# Refining a nanobody against a bacterial metallopeptidase family protein

The target is a metallopeptidase family protein from an Elusimicrobiota bacterium, possibly a single domain of it. The binding site combines a short strand with neighbouring helices and loops.

Target sequence: MDMNQFEKIIEEAFNRIPRKFKKILEKENIRLLPRESVPAAVKDKFKNSIVFGVFIGVPHNKRSIFNIQSEPTRIELYKESFVMAFTEQEEMETQIIKTVIHEIGHYFGFSEDELRNYLV

Starting nanobody sequence: QVQLVESGGGLVQAGGSLRLSCTASGYISRFYQLAWYRQAPGKERELVAAIRNDGKTHYADSVKGRFTISRDNTKNTVSLQMDSLKPEDTAVYYCNAIKLHERGSGADNFWGQGTQVTVSS

Co-folded model of the target and the binder:
Amino acid sequence: MDMNQFEKIIEEAFNRIPRKFKKILEKENIRLLPRESVPAAVKDKFKNSIVFGVFIGVPHNKRSIFNIQSEPTRIELYKESFVMAFTEQEEMETQIIKTVIHEIGHYFGFSEDELRNYLV
Amino acid sequence: QVQLVESGGGLVQAGGSLRLSCTASGYISRFYQLAWYRQAPGKERELVAAIRNDGKTHYADSVKGRFTISRDNTKNTVSLQMDSLKPEDTAVYYCNAIKLHERGSGADNFWGQGTQVTVSS
């Protein structure tokens, strides 16, 4: 899997999200950022695990004017992590979609049970 | 917690066979994938063979038709039968297990300590 294929799968996952949530993500300029590999800082934090993606920022339900940030809220996804964990393309694609949906759920503050009901 | 212990490595002449075995301290049916990797001196670790929890297998092109991965849930082992061995198969062979997290944000990645395979000409 190359970065172009990875980006297309992430776009497909974003397109599966209900329109009301997509509008909020777009209005707030929340970006889904595909990356080749896991940054060193993330690797150090999760040394014993393969990290597919991370949510960075303030969740939507906890935003306030007092939480001015120098960096935009974002979701990062790591192609190398999926390639490392999956040998079959179809299962890798399924997991990418699942990971995108779950990380978006973190932005909206959803529990795992709510994620099953709203975004999958 | 999860421990993977390899056995069956050794010295063998080219054209010979070896069978590697890896025993897990937990039920191997709980892992998404069990695999063998290898690392030769001065080279990066590479995937050799993998077997999924549904029994589907994957092989590196360099070993197809010569190596066979199998699992035995009763003995809690994953094995690599290596036939028609070549000097370029010389490496440390590592057992690997992947357990997917239910949340979908990551996986647990377990490694054995490795077993040496040396193929002489």

Structures and binding changes alike come from computer prediction, not laboratory measurement. Numbering runs sequentially along each chain, without an antibody scheme. Each candidate is built on and compared with the parent sequence, meaning the best design so far.

## CDR2 and the flank of CDR3

The first candidate carries K56R in CDR2, where the binder's Lys56 rests against target Glu88. Predicted binding to the target is preserved. Arg56 only grazes Glu88, while binder Arg103 gains a contact with target His102. Keeping the positive charge probably makes this a mild swap, and the parent sequence stays.

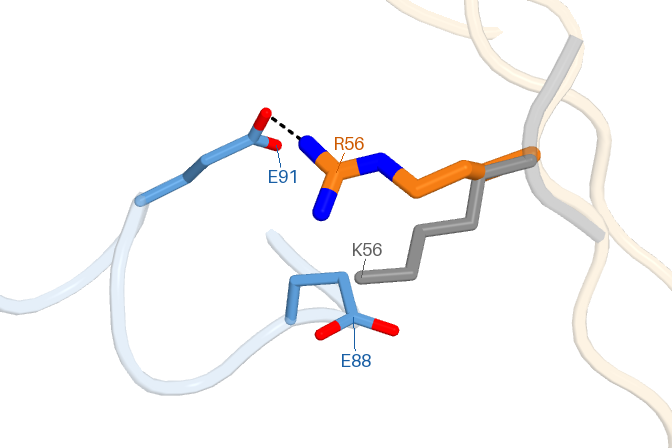
K56R beside target Glu88 and Glu91, with the old side chain gray, the new one orange and target residues blue. Each close-up shows one of several predicted models, with close polar atoms joined by dashes; the text follows the consensus of the predictions, so the two can differ.

D108R replaces a CDR3 aspartate that brushes target Asn48 and Ser49. The modelled interface is plausibly less stable, and the change is dropped. The candidate cannot be placed reliably, so added bulk and reversed charge are only possible causes.

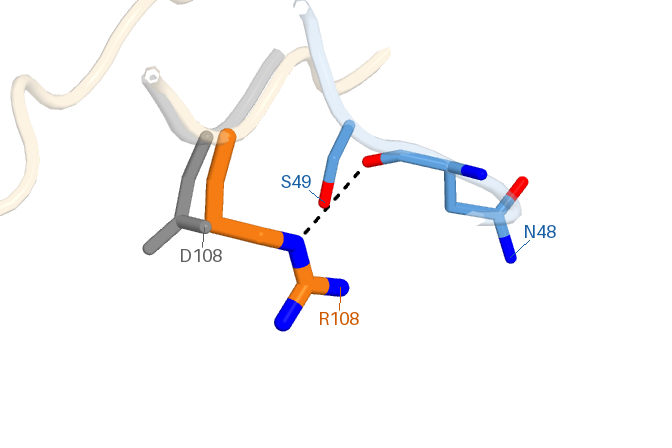
D108R near target Asn48 and Ser49.

R52N and D108Q come together. Binder Arg52 forms a salt bridge with target Glu91, and Asp108 lies at the edge of the site. This form is predicted to grip the target about as tightly, so neither change is kept. Asn52 skims target Glu88 and Glu91, Gln108 skims target Asn48, and binder Ile98 gains contacts with target Ile50 and Ala85. The salt bridge may be dispensable, or its loss may be offset.

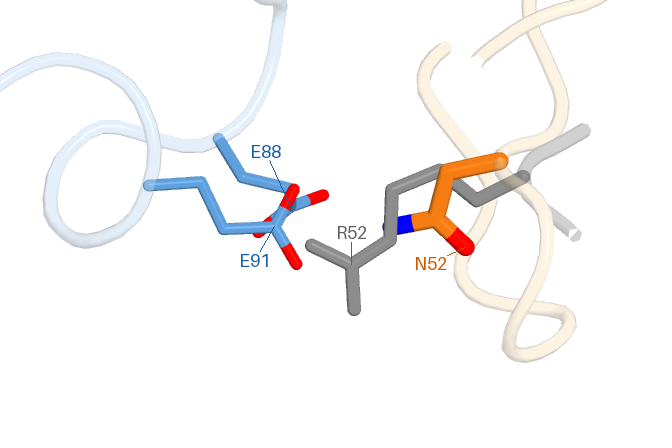
R52N near target Glu88 and Glu91.

T57N alters a CDR2 threonine with no lasting target contact. The result is expected to bind about as tightly as the parent sequence, which is retained. Asn57 also makes no steady contact, which likely explains the tie. Elsewhere, binder Arg103 gains a salt bridge to target Glu112, and binder Lys56 loses its packing against target Glu88.

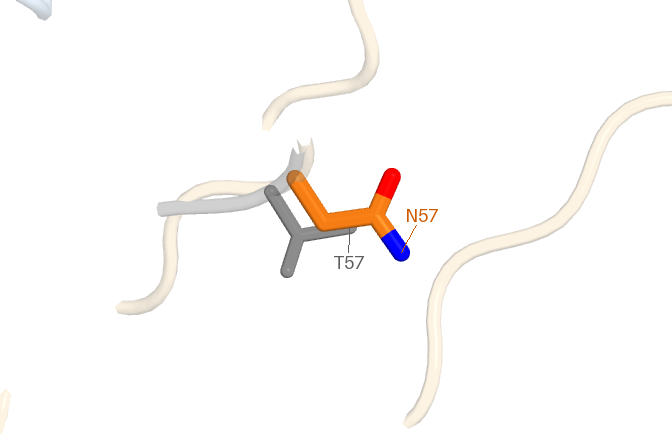
T57N, with no target residue close enough to draw.

## CDR3 between strand and helix, with its neighbouring loops

The next candidate pairs R52D with G104W. Binder Arg52 bridges to target Glu91, while the backbone of Gly104 in CDR3 hydrogen bonds to target Gln95 and Thr99. Next to the parent sequence, it is predicted to bind worse and is set aside. No dependable pose emerges. Aspartate might repel Glu91 and tryptophan might crowd the helix, but their effects cannot be separated.

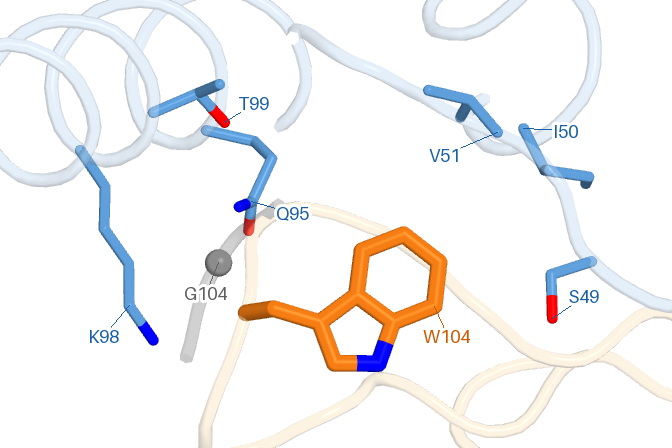
G104W laid onto the earlier design's pose, among target Ser49, Ile50, Val51, Gln95, Lys98 and Thr99.

Y32F and S105P also come as a pair. Tyr32 in CDR1 lies against target Phe86 and Glu91 and hydrogen bonds to the latter, while binder Ser105 pairs backbone to backbone with target Phe52. Computed binding is impaired, and both changes are discarded. The new contacts are uncertain. Phenylalanine lacks the hydroxyl and proline the backbone NH, so either could cost a hydrogen bond.

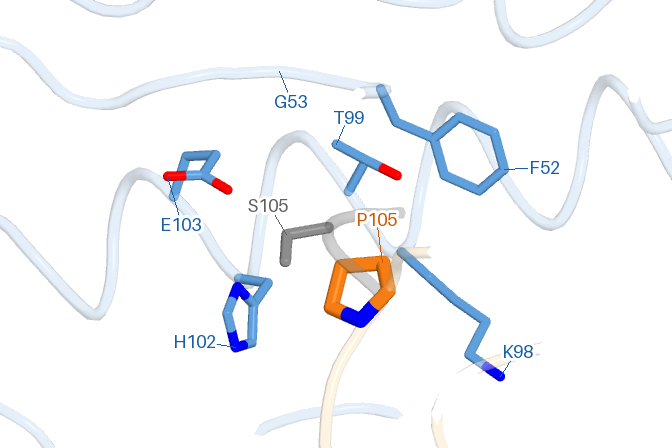
S105P near target Phe52, Gly53, Thr99, His102 and Glu103.

G106Y puts an aromatic ring on a CDR3 position that lightly touches target Ile50 and Phe52. The modelled interface is plausibly more stable, and this becomes the parent sequence. Tyr106 settles against target Ser49. Binder Ile98 and Ala107 gain packing with target Ile50 and Phe52 respectively, and binder Glu102 gains a salt bridge to target Arg116. Replacing a flexible glycine may steady the whole loop while adding contact surface.

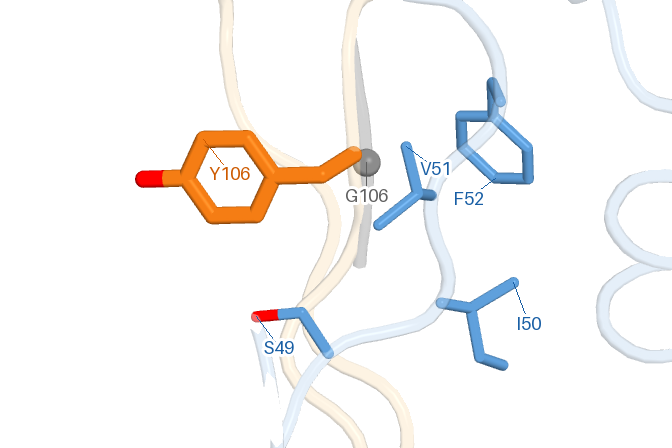
G106Y along target Ser49, Ile50, Val51 and Phe52.

## The surface around target Ile50 and Ala85

Q33I changes a CDR1 glutamine that now only brushes target Ala85 and Thr87. This form is predicted to grip less tightly and is not kept. Ile33 makes the same faint contacts, so they do not explain the loss.

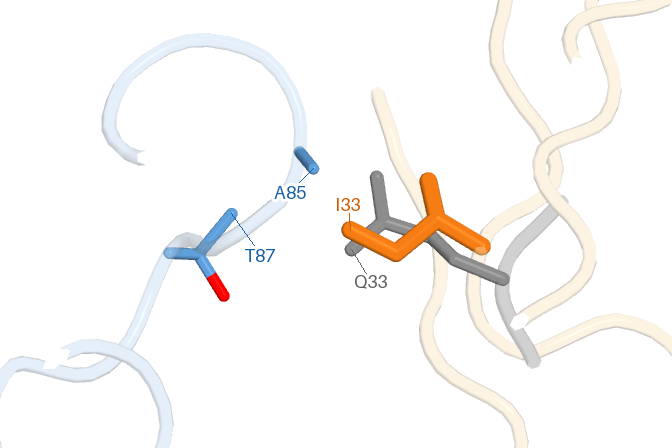
Q33I beside target Ala85 and Thr87.

I98A shortens a CDR3 isoleucine nestled against target Ile50 and Ala85. The result is expected to be a far looser binder than the parent sequence, so Ile98 stays. No trustworthy pose is found, but alanine is probably too small to fill this hydrophobic contact.

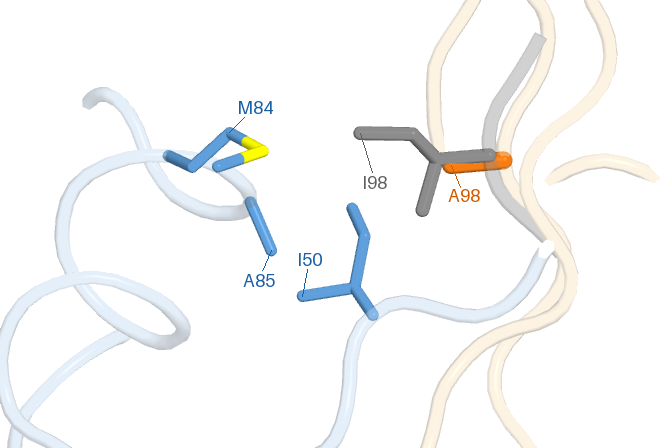
I98A facing target Ile50, Met84 and Ala85.

A107P replaces a binder alanine that shares a backbone hydrogen bond with target Ile50 and leans on target Phe52. Next to the parent sequence, the candidate is predicted to bind far worse and is rejected. Its placement is unresolved. Proline has no amide hydrogen and restricts the backbone, which likely disrupts pairing with the target strand.

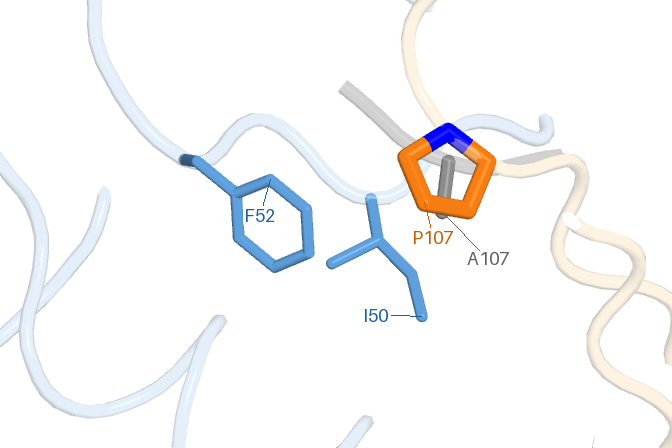
A107P beside target Ile50 and Phe52.

D108Y returns to the binder aspartate that grazes target Asn48 and Ser49. Predicted binding is impaired, and Asp108 remains. Tyr108 touches the same residues just as lightly, leaving the cause unclear. Taken with the arginine and glutamine candidates, it suggests that very large side chains suit this position poorly.

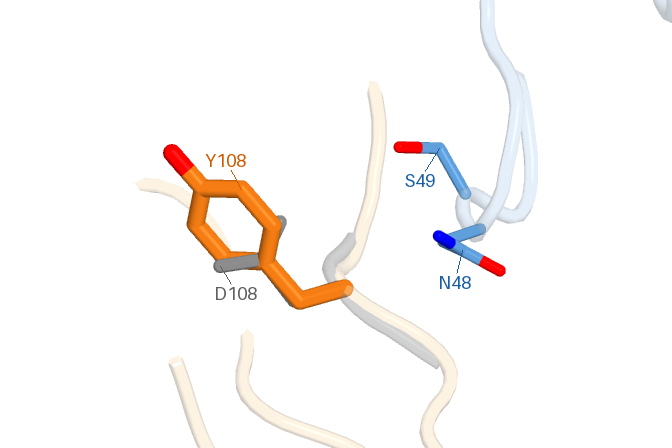
D108Y near target Asn48 and Ser49.

E102D and A107L alter CDR3 together. Binder Glu102 bridges to target Arg116 and bonds through its backbone to target Lys98, while Ala107 engages target Ile50 and Phe52. The modelled interface is plausibly far less stable, and neither change survives. With no reliable pose, either could be responsible: aspartate may fall short of Arg116, or leucine may crowd the strand.

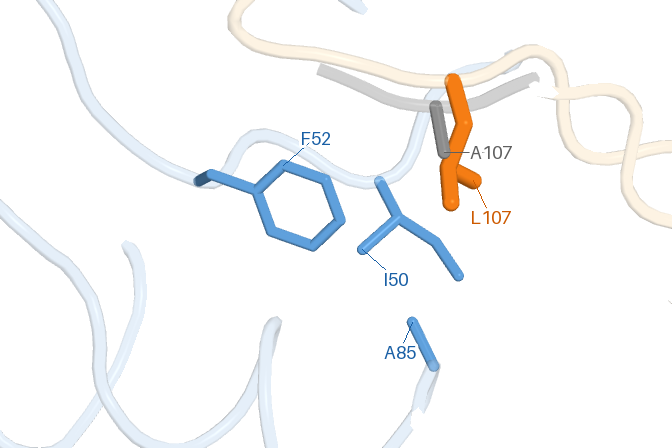
A107L among target Ile50, Phe52 and Ala85.

N109Y replaces a CDR3 asparagine that pairs its backbone with that of target Asn48 and sits against target Ser49 and Ile50. This form is predicted to grip far less tightly and is dropped. Its contacts cannot be assigned, but the ring may be too bulky to lie along the strand.

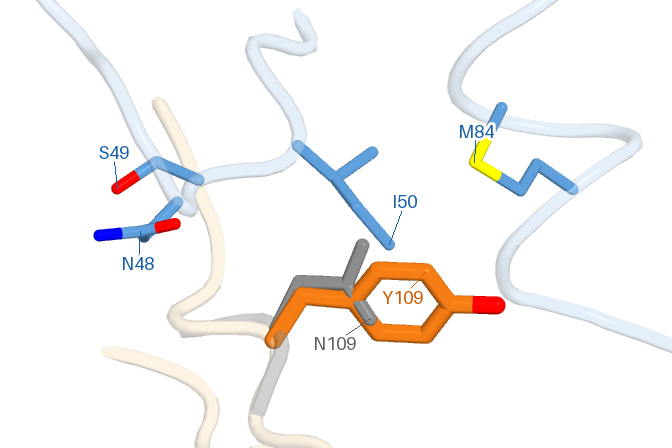
N109Y near target Asn48, Ser49, Ile50 and Met84.

I98S puts a small polar residue where binder Ile98 meets target Ile50 and Ala85. The result is expected to bind far more loosely than the parent sequence, which stands. As with alanine, no clear pose forms, supporting the inference that this position needs hydrophobic bulk.

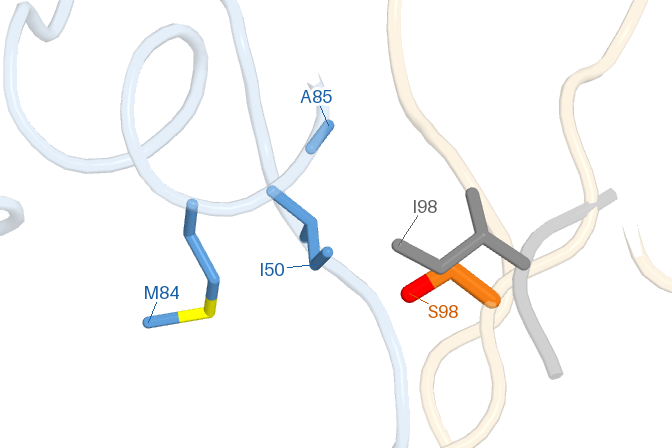
I98S facing target Ile50, Met84 and Ala85.

## Along the target's helices

Q33R revisits the binder glutamine on the fringe of target Ala85 and Thr87. Next to the parent sequence, this candidate is predicted to bind better, and it takes over as parent. Arg33 hydrogen bonds to the backbone of target Met84. Its longer, flexible side chain probably reaches a carbonyl that glutamine does not and that isoleucine cannot bond to.

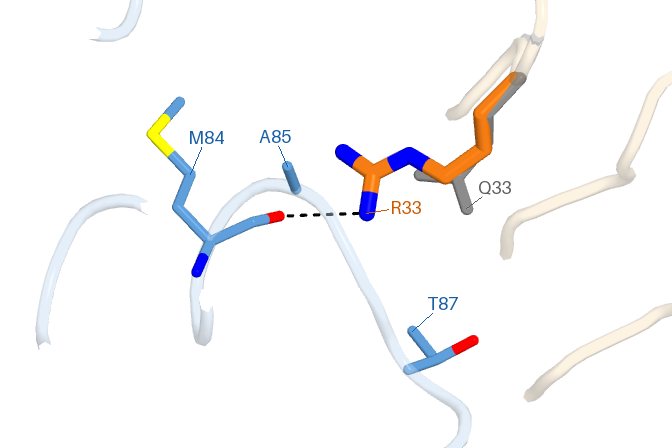
Q33R beside target Met84, Ala85 and Thr87.

R52Q and R103E each replace a binder arginine. Arg52 lies against target Glu91 in a salt bridge, and Arg103 hydrogen bonds to target His106. Computed binding is improved, and both changes are carried forward. Gln52 hydrogen bonds to Glu91, while binder Glu103 keeps the bond to His106 and also packs against it. Binder Lys56 switches its salt bridge from target Glu88 to Glu91. The closer histidine contact or the rearrangement around Glu91 may help, but neither change can be credited alone.

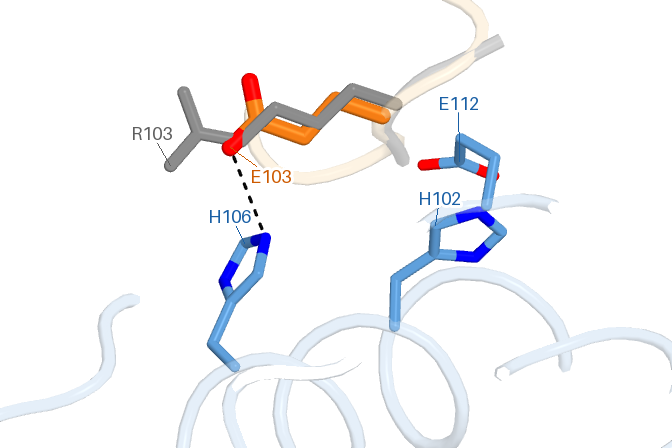
R103E near target His102, His106 and Glu112.

R33Y replaces the binder arginine bonded to the backbone of target Met84. The modelled interface is plausibly far less stable, so Arg33 stays. Tyr33 rests on target Thr87 and the Met84 bond is gone, perhaps because the rigid ring cannot aim its hydroxyl at that carbonyl.

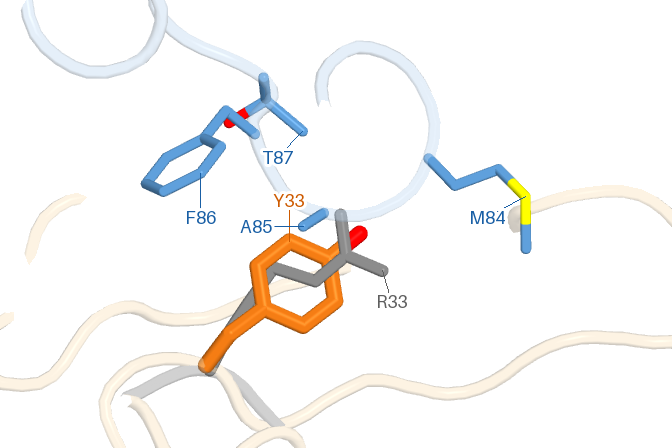
R33Y among target Met84, Ala85, Phe86 and Thr87.

## The whole interface

The best design carries Q33R, R52Q, R103E and G106Y. It is predicted to bind far better than the starting nanobody, with moderate confidence in the modelled interface.

Final sequence: QVQLVESGGGLVQAGGSLRLSCTASGYISRFYRLAWYRQAPGKERELVAAIQNDGKTHYADSVKGRFTISRDNTKNTVSLQMDSLKPEDTAVYYCNAIKLHEEGSYADNFWGQGTQVTVSS

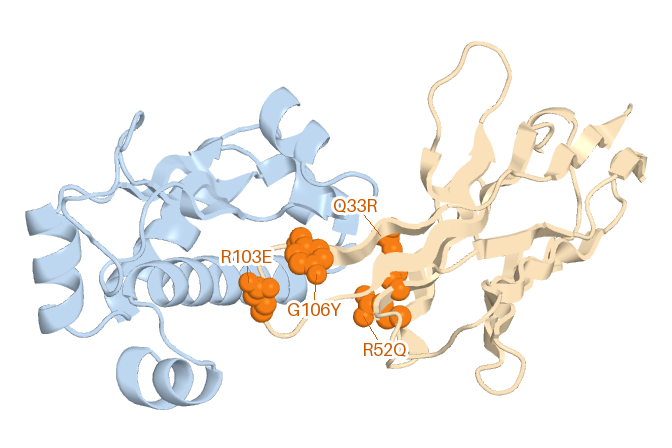
The final complex, with the target pale blue, the binder pale orange and side chains that differ from the start as orange spheres.

The predictions favor a CDR3 that runs along the target strand, with binder Ser105, Ala107 and Asn109 making backbone bonds to target Phe52 and Gly53, Ile50, and Asn48 respectively. They favor tyrosine over glycine at binder position 106, and hydrophobic bulk at 98 against target Ile50 and Ala85. Binder Leu100, never varied, covers target Phe52 and Phe86.

Around this core, they favor a long, flexible hydrogen bond donor at binder position 33. In the best model, binder Tyr32, Gln52 and Lys56 supply polar partners for target Glu91, and binder glutamates at 102 and 103 meet target Arg116 and His106, though most of these were varied only in pairs.

On the binder, the predictions argue against small residues at 98, proline at 107, tyrosine or isoleucine at 33, and very large side chains at 108 or 109. Tryptophan at 104, proline at 105 and leucine at 107 also call for caution, although each appears only alongside another change.